Researcher: What is the target, and where is the site?

Modeller: The target is an aryl-sulfate sulfotransferase from Pseudomonadota, possibly one domain of it. The site is mainly a proline-containing loop and the helical stretches next to it. The structures and binding outcomes here are all computed, and none comes from an assay.

Researcher: The target sequence is: MCQIFTSAAPDLYASRARAIRLSGVATSLRLENIYWQALEEIGARDGLSVPQLVSRLHDELEQAGTLGDRANFTSFLRVTCTRYLQLQLQGLIPASPEVPIRTLDASAVLAGERRHAQRRQDKCSSRMDAARAA

The starting binder, a nanobody of 116 residues, is: EVQLVESGGGLVQAGGSLRLFCAASGFTLSNREIAWLRQAPGKRREWVALIYGEYMKTYADSVKDRFTISRDNAKNTVSLQMNSLKPEDTAIYFCARQVGRRLDLWGQGTQVTVSS

The two are predicted to dock like this:
Amino acid sequence: MCQIFTSAAPDLYASRARAIRLSGVATSLRLENIYWQALEEIGARDGLSVPQLVSRLHDELEQAGTLGDRANFTSFLRVTCTRYLQLQLQGLIPASPEVPIRTLDASAVLAGERRHAQRRQDKCSSRMDAARAA
Amino acid sequence: EVQLVESGGGLVQAGGSLRLFCAASGFTLSNREIAWLRQAPGKRREWVALIYGEYMKTYADSVKDRFTISRDNAKNTVSLQMNSLKPEDTAIYFCARQVGRRLDLWGQGTQVTVSS
Repeated sequence: MCQIFTSAAPDLYASRARAIRLSGVATSLRLENIYWQALEEIGARDGLSVPQLVSRLHDELEQAGTLGDRANFTSFLRVTCTRYLQLQLQGLIPASPEVPIRTLDASAVLAGERRHAQRRQDKCSSRMDAARAA
Repeated sequence: EVQLVESGGGLVQAGGSLRLFCAASGFTLSNREIAWLRQAPGKRREWVALIYGEYMKTYADSVKDRFTISRDNAKNTVSLQMNSLKPEDTAIYFCARQVGRRLDLWGQGTQVTVSS
């Protein structure tokens, strides 16, 4: 197990700053290369470059009023990359790169994600109950 | 002996409808990711519709609201209902099984021709 995680290519950890225009302002964003690679995959599915994807995500957060602290935007991007992989494993985003993300039914995806989150909470409560009974 | 077989193609006038079927033998379609793709003369093959997950469905922009993908587990078939057909829909239509990032099993295709 340890060798699988400890022998990862060093380039995956290396961080890289990229200048991306957000709301008309050139902004430097620093992420580890593994996240830039994931954003490239997500963007490519919809025919977007990484700067286009990132700018669009920023605009959507701003329009929804959920972009509070700009310092949290890089955290949002890392979470987005992880969520993308999780949603694929859950069968809520198809793995096929030919299927654009924009064609998916967002309400159905989000509802499915909530159901999986509820299943995790129920499992945790059951384990706690079993541990108390032991 | 694992197969997918398409049927239901043909010639139809613009504005008309067709229903394509994809029958599986040698395996069960339930819980499988099944795609419809199409290829027009001189164009790249393009994805049209996918049924995946428990009951998730998604469609290419060019066919959304006109085409409907459905699965019938009792008959072990997937179908594509195509309404309001346009000349641009003229193509060979394929069904395929998706496993991960790959389409690992294909039908032979069925021709759909939409005349103006």

Numbering runs sequentially along each chain, without an antibody scheme. What does Tyr52Ser, in the binder's CDR2 loop, do?

Modeller: It is predicted to weaken binding greatly. Tyr52 lies against target Gly91, Leu92, Ile93 and Pro94 and hydrogen bonds to the Leu92 backbone. With serine, the binder has no reliable placement. Serine keeps a hydroxyl, but probably lacks the reach for that bond and the surface to cover the loop. The starting design remains the incumbent, our best so far.

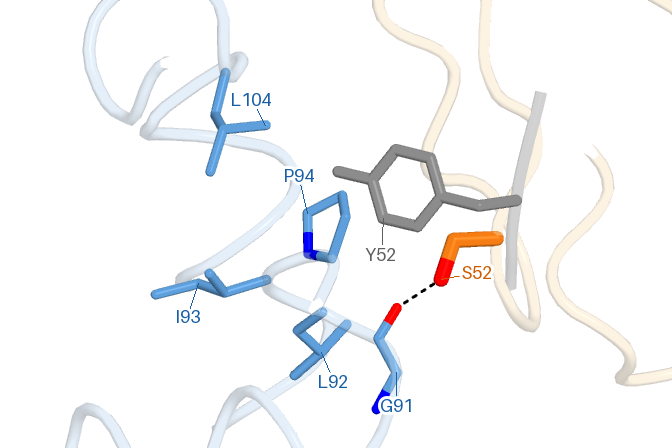
Tyr52Ser, with the old side chain gray, the new one orange, and target Gly91, Leu92, Ile93, Pro94 and Leu104 blue. The close-ups each come from a single predicted structure, whose polar contacts are dashed; only those that persist from model to model count as bonds in the text.

Researcher: What about Tyr55Asp, also in CDR2?

Modeller: This variant ranks higher and becomes the incumbent. Neither side chain keeps a consistent contact with the target, but the neighbouring binder Met56 gains one with target Leu92. The benefit may be indirect, through how CDR2 settles.

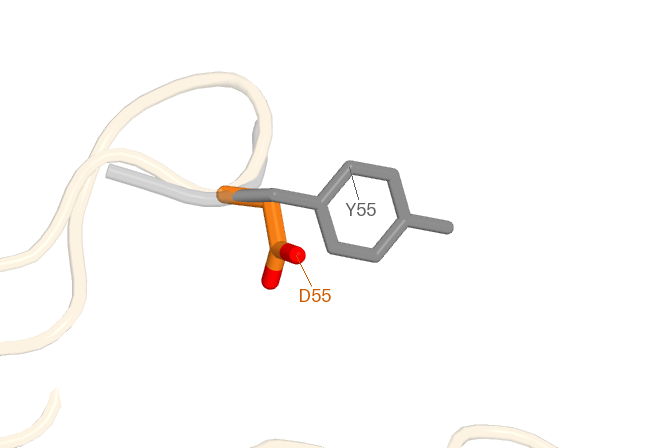
Tyr55Asp, with no target residue near enough to draw.

Researcher: And Tyr59Trp, further along CDR2?

Modeller: It ranks about level with the incumbent and is not kept. Either ring only grazes target Thr103, so the extra aromatic surface appears to go unused.

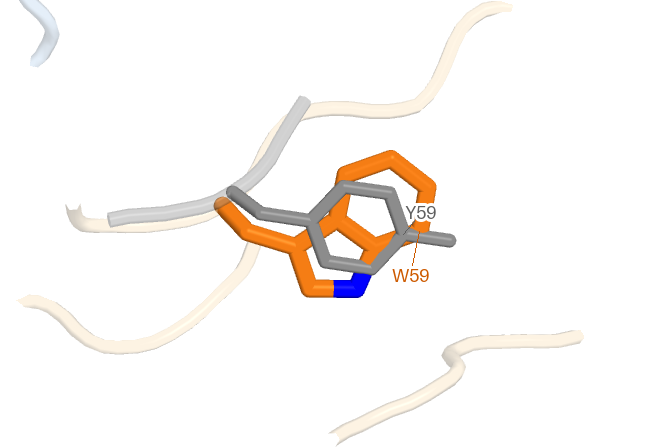
Tyr59Trp, with no target residue within drawing range.

Researcher: How does Tyr52Gly fare?

Modeller: It underperforms by a wide margin in silico and is dropped. Glycine removes both the ring that covers target Gly91 through Pro94 and the hydroxyl, and no dependable complex emerges. Together with the serine variant, this suggests that the large side chain anchors the binder.

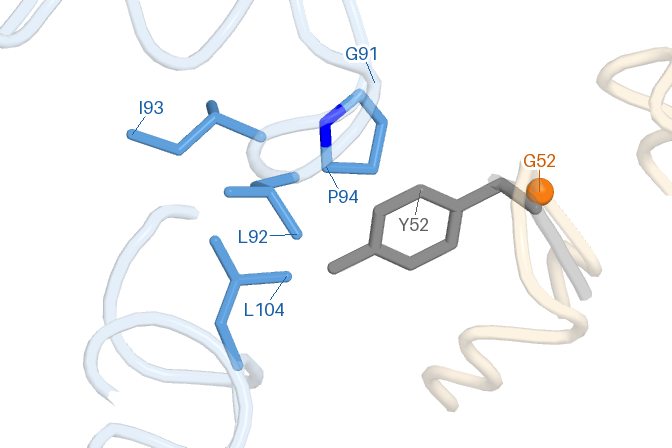
Tyr52Gly beside target Gly91, Leu92, Ile93, Pro94 and Leu104.

Researcher: What happens next door, with Gly53Ala?

Modeller: Predicted binding is essentially unchanged, so glycine stays. Both residues just brush target Gly91. The added methyl group seems tolerated, although binder Tyr52 loses its contact with target Ile93.

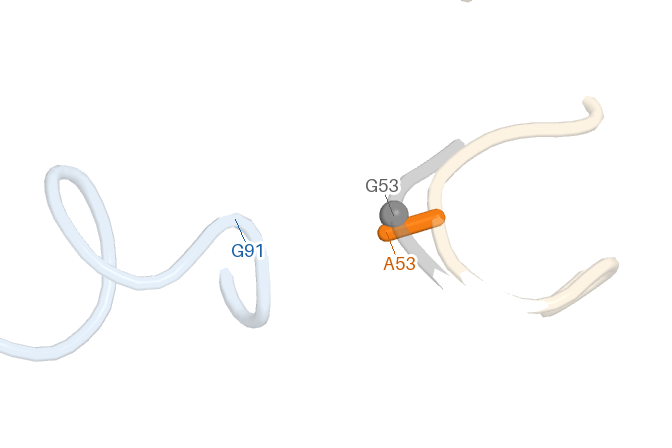
Gly53Ala near target Gly91.

Researcher: What about Glu33Gln + Thr58Ile, in CDR1 and CDR2 respectively?

Modeller: The pair ranks far lower, and neither edit is kept. In the incumbent, Glu33 lightly touches target Pro94, while Thr58 hydrogen bonds to the side chain and backbone of target Thr103 and rests against Leu104. The variant cannot be placed with confidence. Glutamine removes a charge, and isoleucine replaces a hydroxyl with nonpolar bulk, but either or both could be responsible.

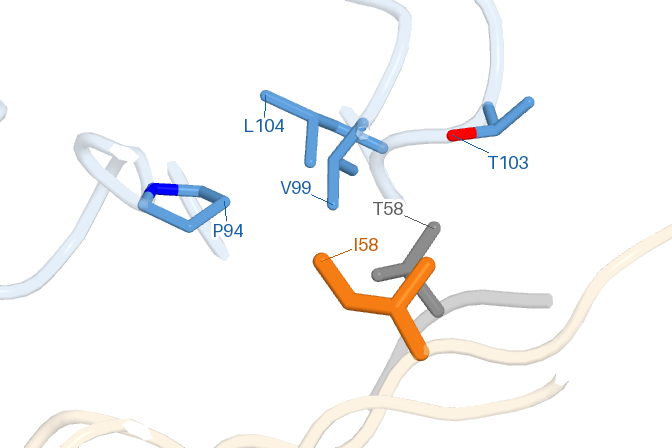
Thr58Ile among target Pro94, Val99, Thr103 and Leu104.

Researcher: How does Tyr59Lys compare?

Modeller: It performs about the same in silico, and tyrosine stays. Lysine skims target Thr103 just as the ring does, suggesting that this position is too peripheral for its charge to matter much.

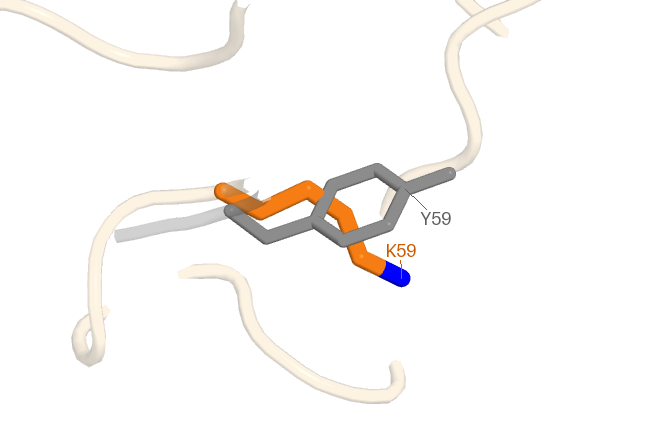
Tyr59Lys, with no target residue close enough to show.

Researcher: And Leu50Phe, at the start of CDR2?

Modeller: It is predicted to weaken binding, so leucine stays. Leucine meets target Pro94, whereas phenylalanine also reaches Ser96 and Val99, and binder Trp47 gains a hydrogen bond to the backbone of target Glu98. These added contacts do not explain the decline. Perhaps the rigid ring fits only at some cost in strain.

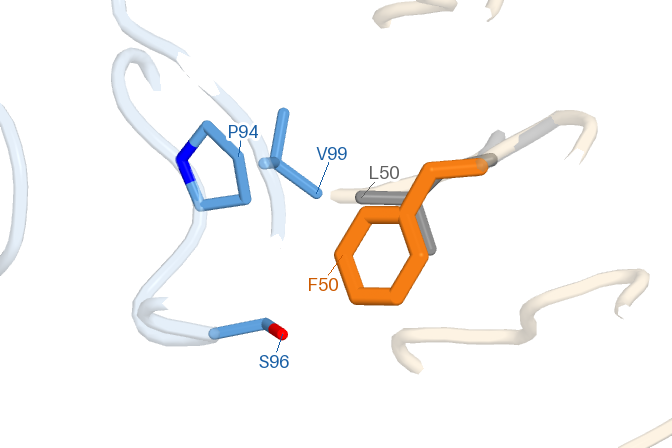
Leu50Phe beside target Pro94, Ser96 and Val99.

Researcher: What does Asn31Gly do in CDR1?

Modeller: The ranking hardly moves, and the edit is set aside. Neither residue engages the target consistently, so there is apparently little to lose or gain.

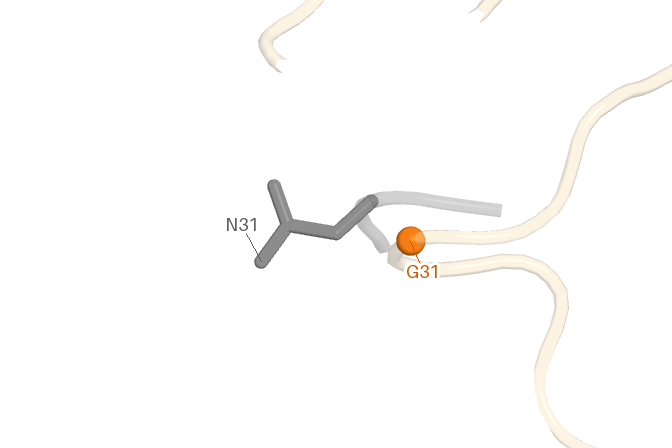
Asn31Gly, with no target residue near enough to appear.

Researcher: What about Arg101Lys, in CDR3?

Modeller: It outperforms the incumbent in silico and is carried forward with Tyr55Asp. Both positive side chains form a salt bridge with target Glu41, but the packing shifts from target Ala95 to Pro97. Lysine's slimmer end may fit beside the loop more easily while preserving the charge pair.

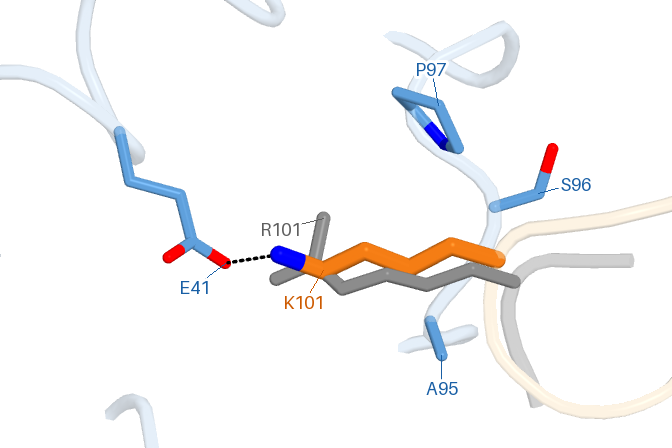
Arg101Lys with target Glu41, Ala95, Ser96 and Pro97.

Researcher: And Glu54Asp, in CDR2?

Modeller: That is predicted to weaken binding sharply, so glutamate stays. In the incumbent, Glu54 forms a salt bridge with target Arg119, while the variant has no trustworthy bound arrangement. Aspartate has the same charge but is one methylene shorter, so it may fall short of the arginine or disturb the CDR2 turn.

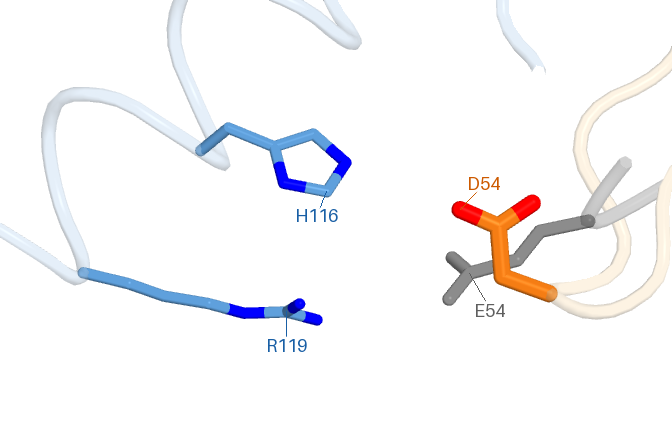
Glu54Asp near target His116 and Arg119.

Researcher: How does Gln98Tyr, in CDR3, turn out?

Modeller: It is predicted to strengthen binding and joins the incumbent. Glutamine sits against target Ser96. Tyrosine keeps that contact and adds hydrogen bonds to target Ser96 and Glu98. Its ring plausibly holds the hydroxyl within reach of this polar part of the loop.

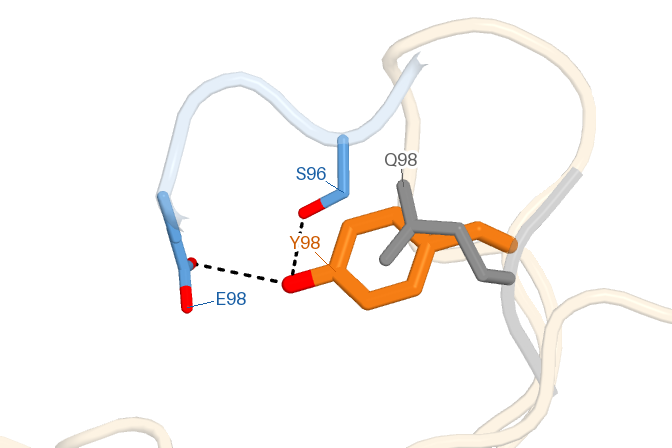
Gln98Tyr beside target Ser96 and Glu98.

Researcher: What does Tyr59Trp do on this incumbent?

Modeller: Again it ranks about level and is left out. Both rings still make only glancing contact with target Thr103, so the CDR3 edits seem to give this position no new role.

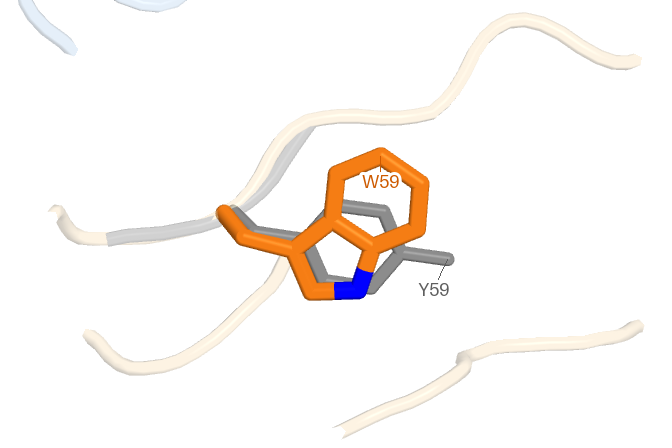
Tyr59Trp, again with no target residue close enough to draw.

Researcher: What about Leu50Ile + Thr58Ala, both in CDR2?

Modeller: This variant ranks higher, and both edits enter the incumbent. Position 50 trades its contact with target Pro94 for one with Val99. Alanine gives up threonine's hydrogen bonds to target Thr103 and only brushes Val99, Thr103 and Leu104. Isoleucine may suit the nonpolar valine, or alanine may ease crowding, but neither edit is isolated. Those hydrogen bonds are evidently dispensable in this modelled combination.

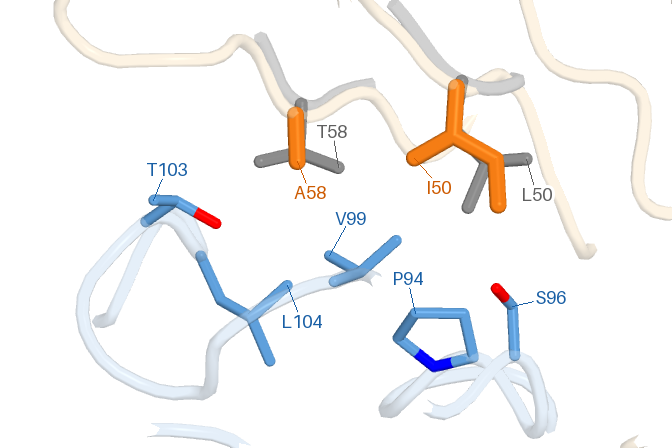
Leu50Ile + Thr58Ala with target Pro94, Ser96, Val99, Thr103 and Leu104.

Researcher: And Ala58Leu?

Modeller: It underperforms heavily in silico, so alanine stays. Where alanine makes light contact, leucine presses against target Pro94 and Leu104, and binder Lys101 gains packing with target Glu41. However, binder Met56 loses target Val109, and binder Asp61 loses its salt bridge with target Arg102. The extra bulk probably pushes this side of the interface apart, which would also fit the variant containing Thr58Ile.

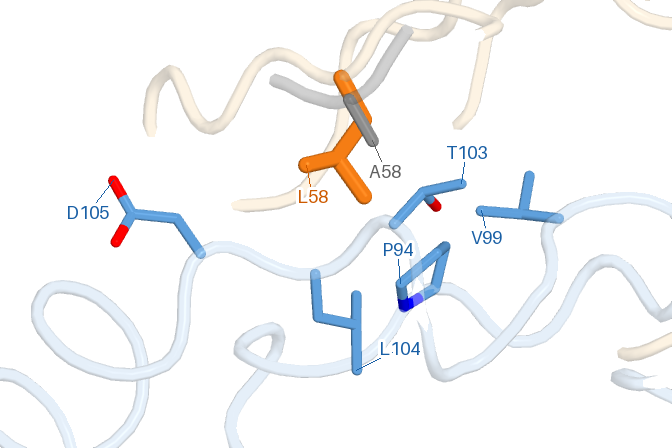
Ala58Leu among target Pro94, Val99, Thr103, Leu104 and Asp105.

Researcher: Which design is best overall?

Modeller: The one carrying Leu50Ile + Tyr55Asp + Thr58Ala + Gln98Tyr + Arg101Lys. It ranks far higher than the start, and its interface is confidently predicted.

Its sequence is: EVQLVESGGGLVQAGGSLRLFCAASGFTLSNREIAWLRQAPGKRREWVAIIYGEDMKAYADSVKDRFTISRDNAKNTVSLQMNSLKPEDTAIYFCARYVGKRLDLWGQGTQVTVSS

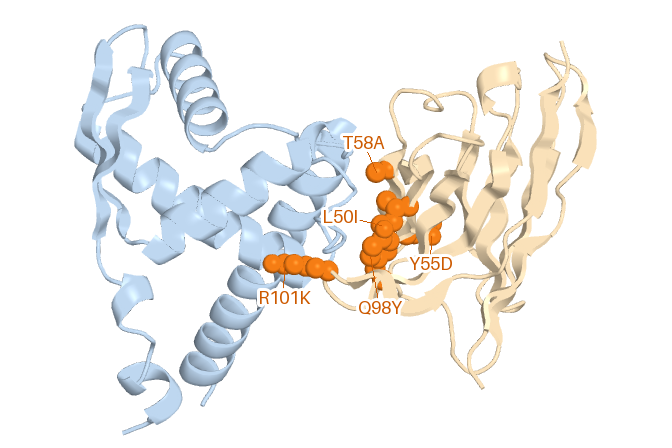
The whole final complex, with the target pale blue, the binder pale orange and the side chains that differ from the start as orange spheres.

Researcher: So what does this target want from a binder?

Modeller: The predictions favor a largely nonpolar core along the target loop. Binder Tyr52 covers target Gly91 through Pro94 and bonds to the backbone. In the final model, framework Trp47 lies against target Val99, Pro100 and Thr103, and binder Met56 against target Leu92, Ala108 and Val109, though no variant tests either. Isoleucine at 50 and a small alanine at 58 are favored as a pair.

Around that core, they favor polar side chains with suitable reach: binder Tyr98 toward target Ser96 and Glu98, and binder Lys101 toward target Glu41. Binder Asp61 pairs with target Arg102, and binder Glu33 hydrogen bonds to the backbone of target Ala95 and Ser96. Glutamate is preferred over aspartate at 54, although its salt bridge is not among the final model's main contacts, and aspartate over tyrosine at 55, apparently indirectly.

The predictions argue against shrinking binder Tyr52, or placing phenylalanine at 50 or leucine at 58, even though those larger residues add local contacts. The edits tried at binder positions 31, 53 and 59 make little difference.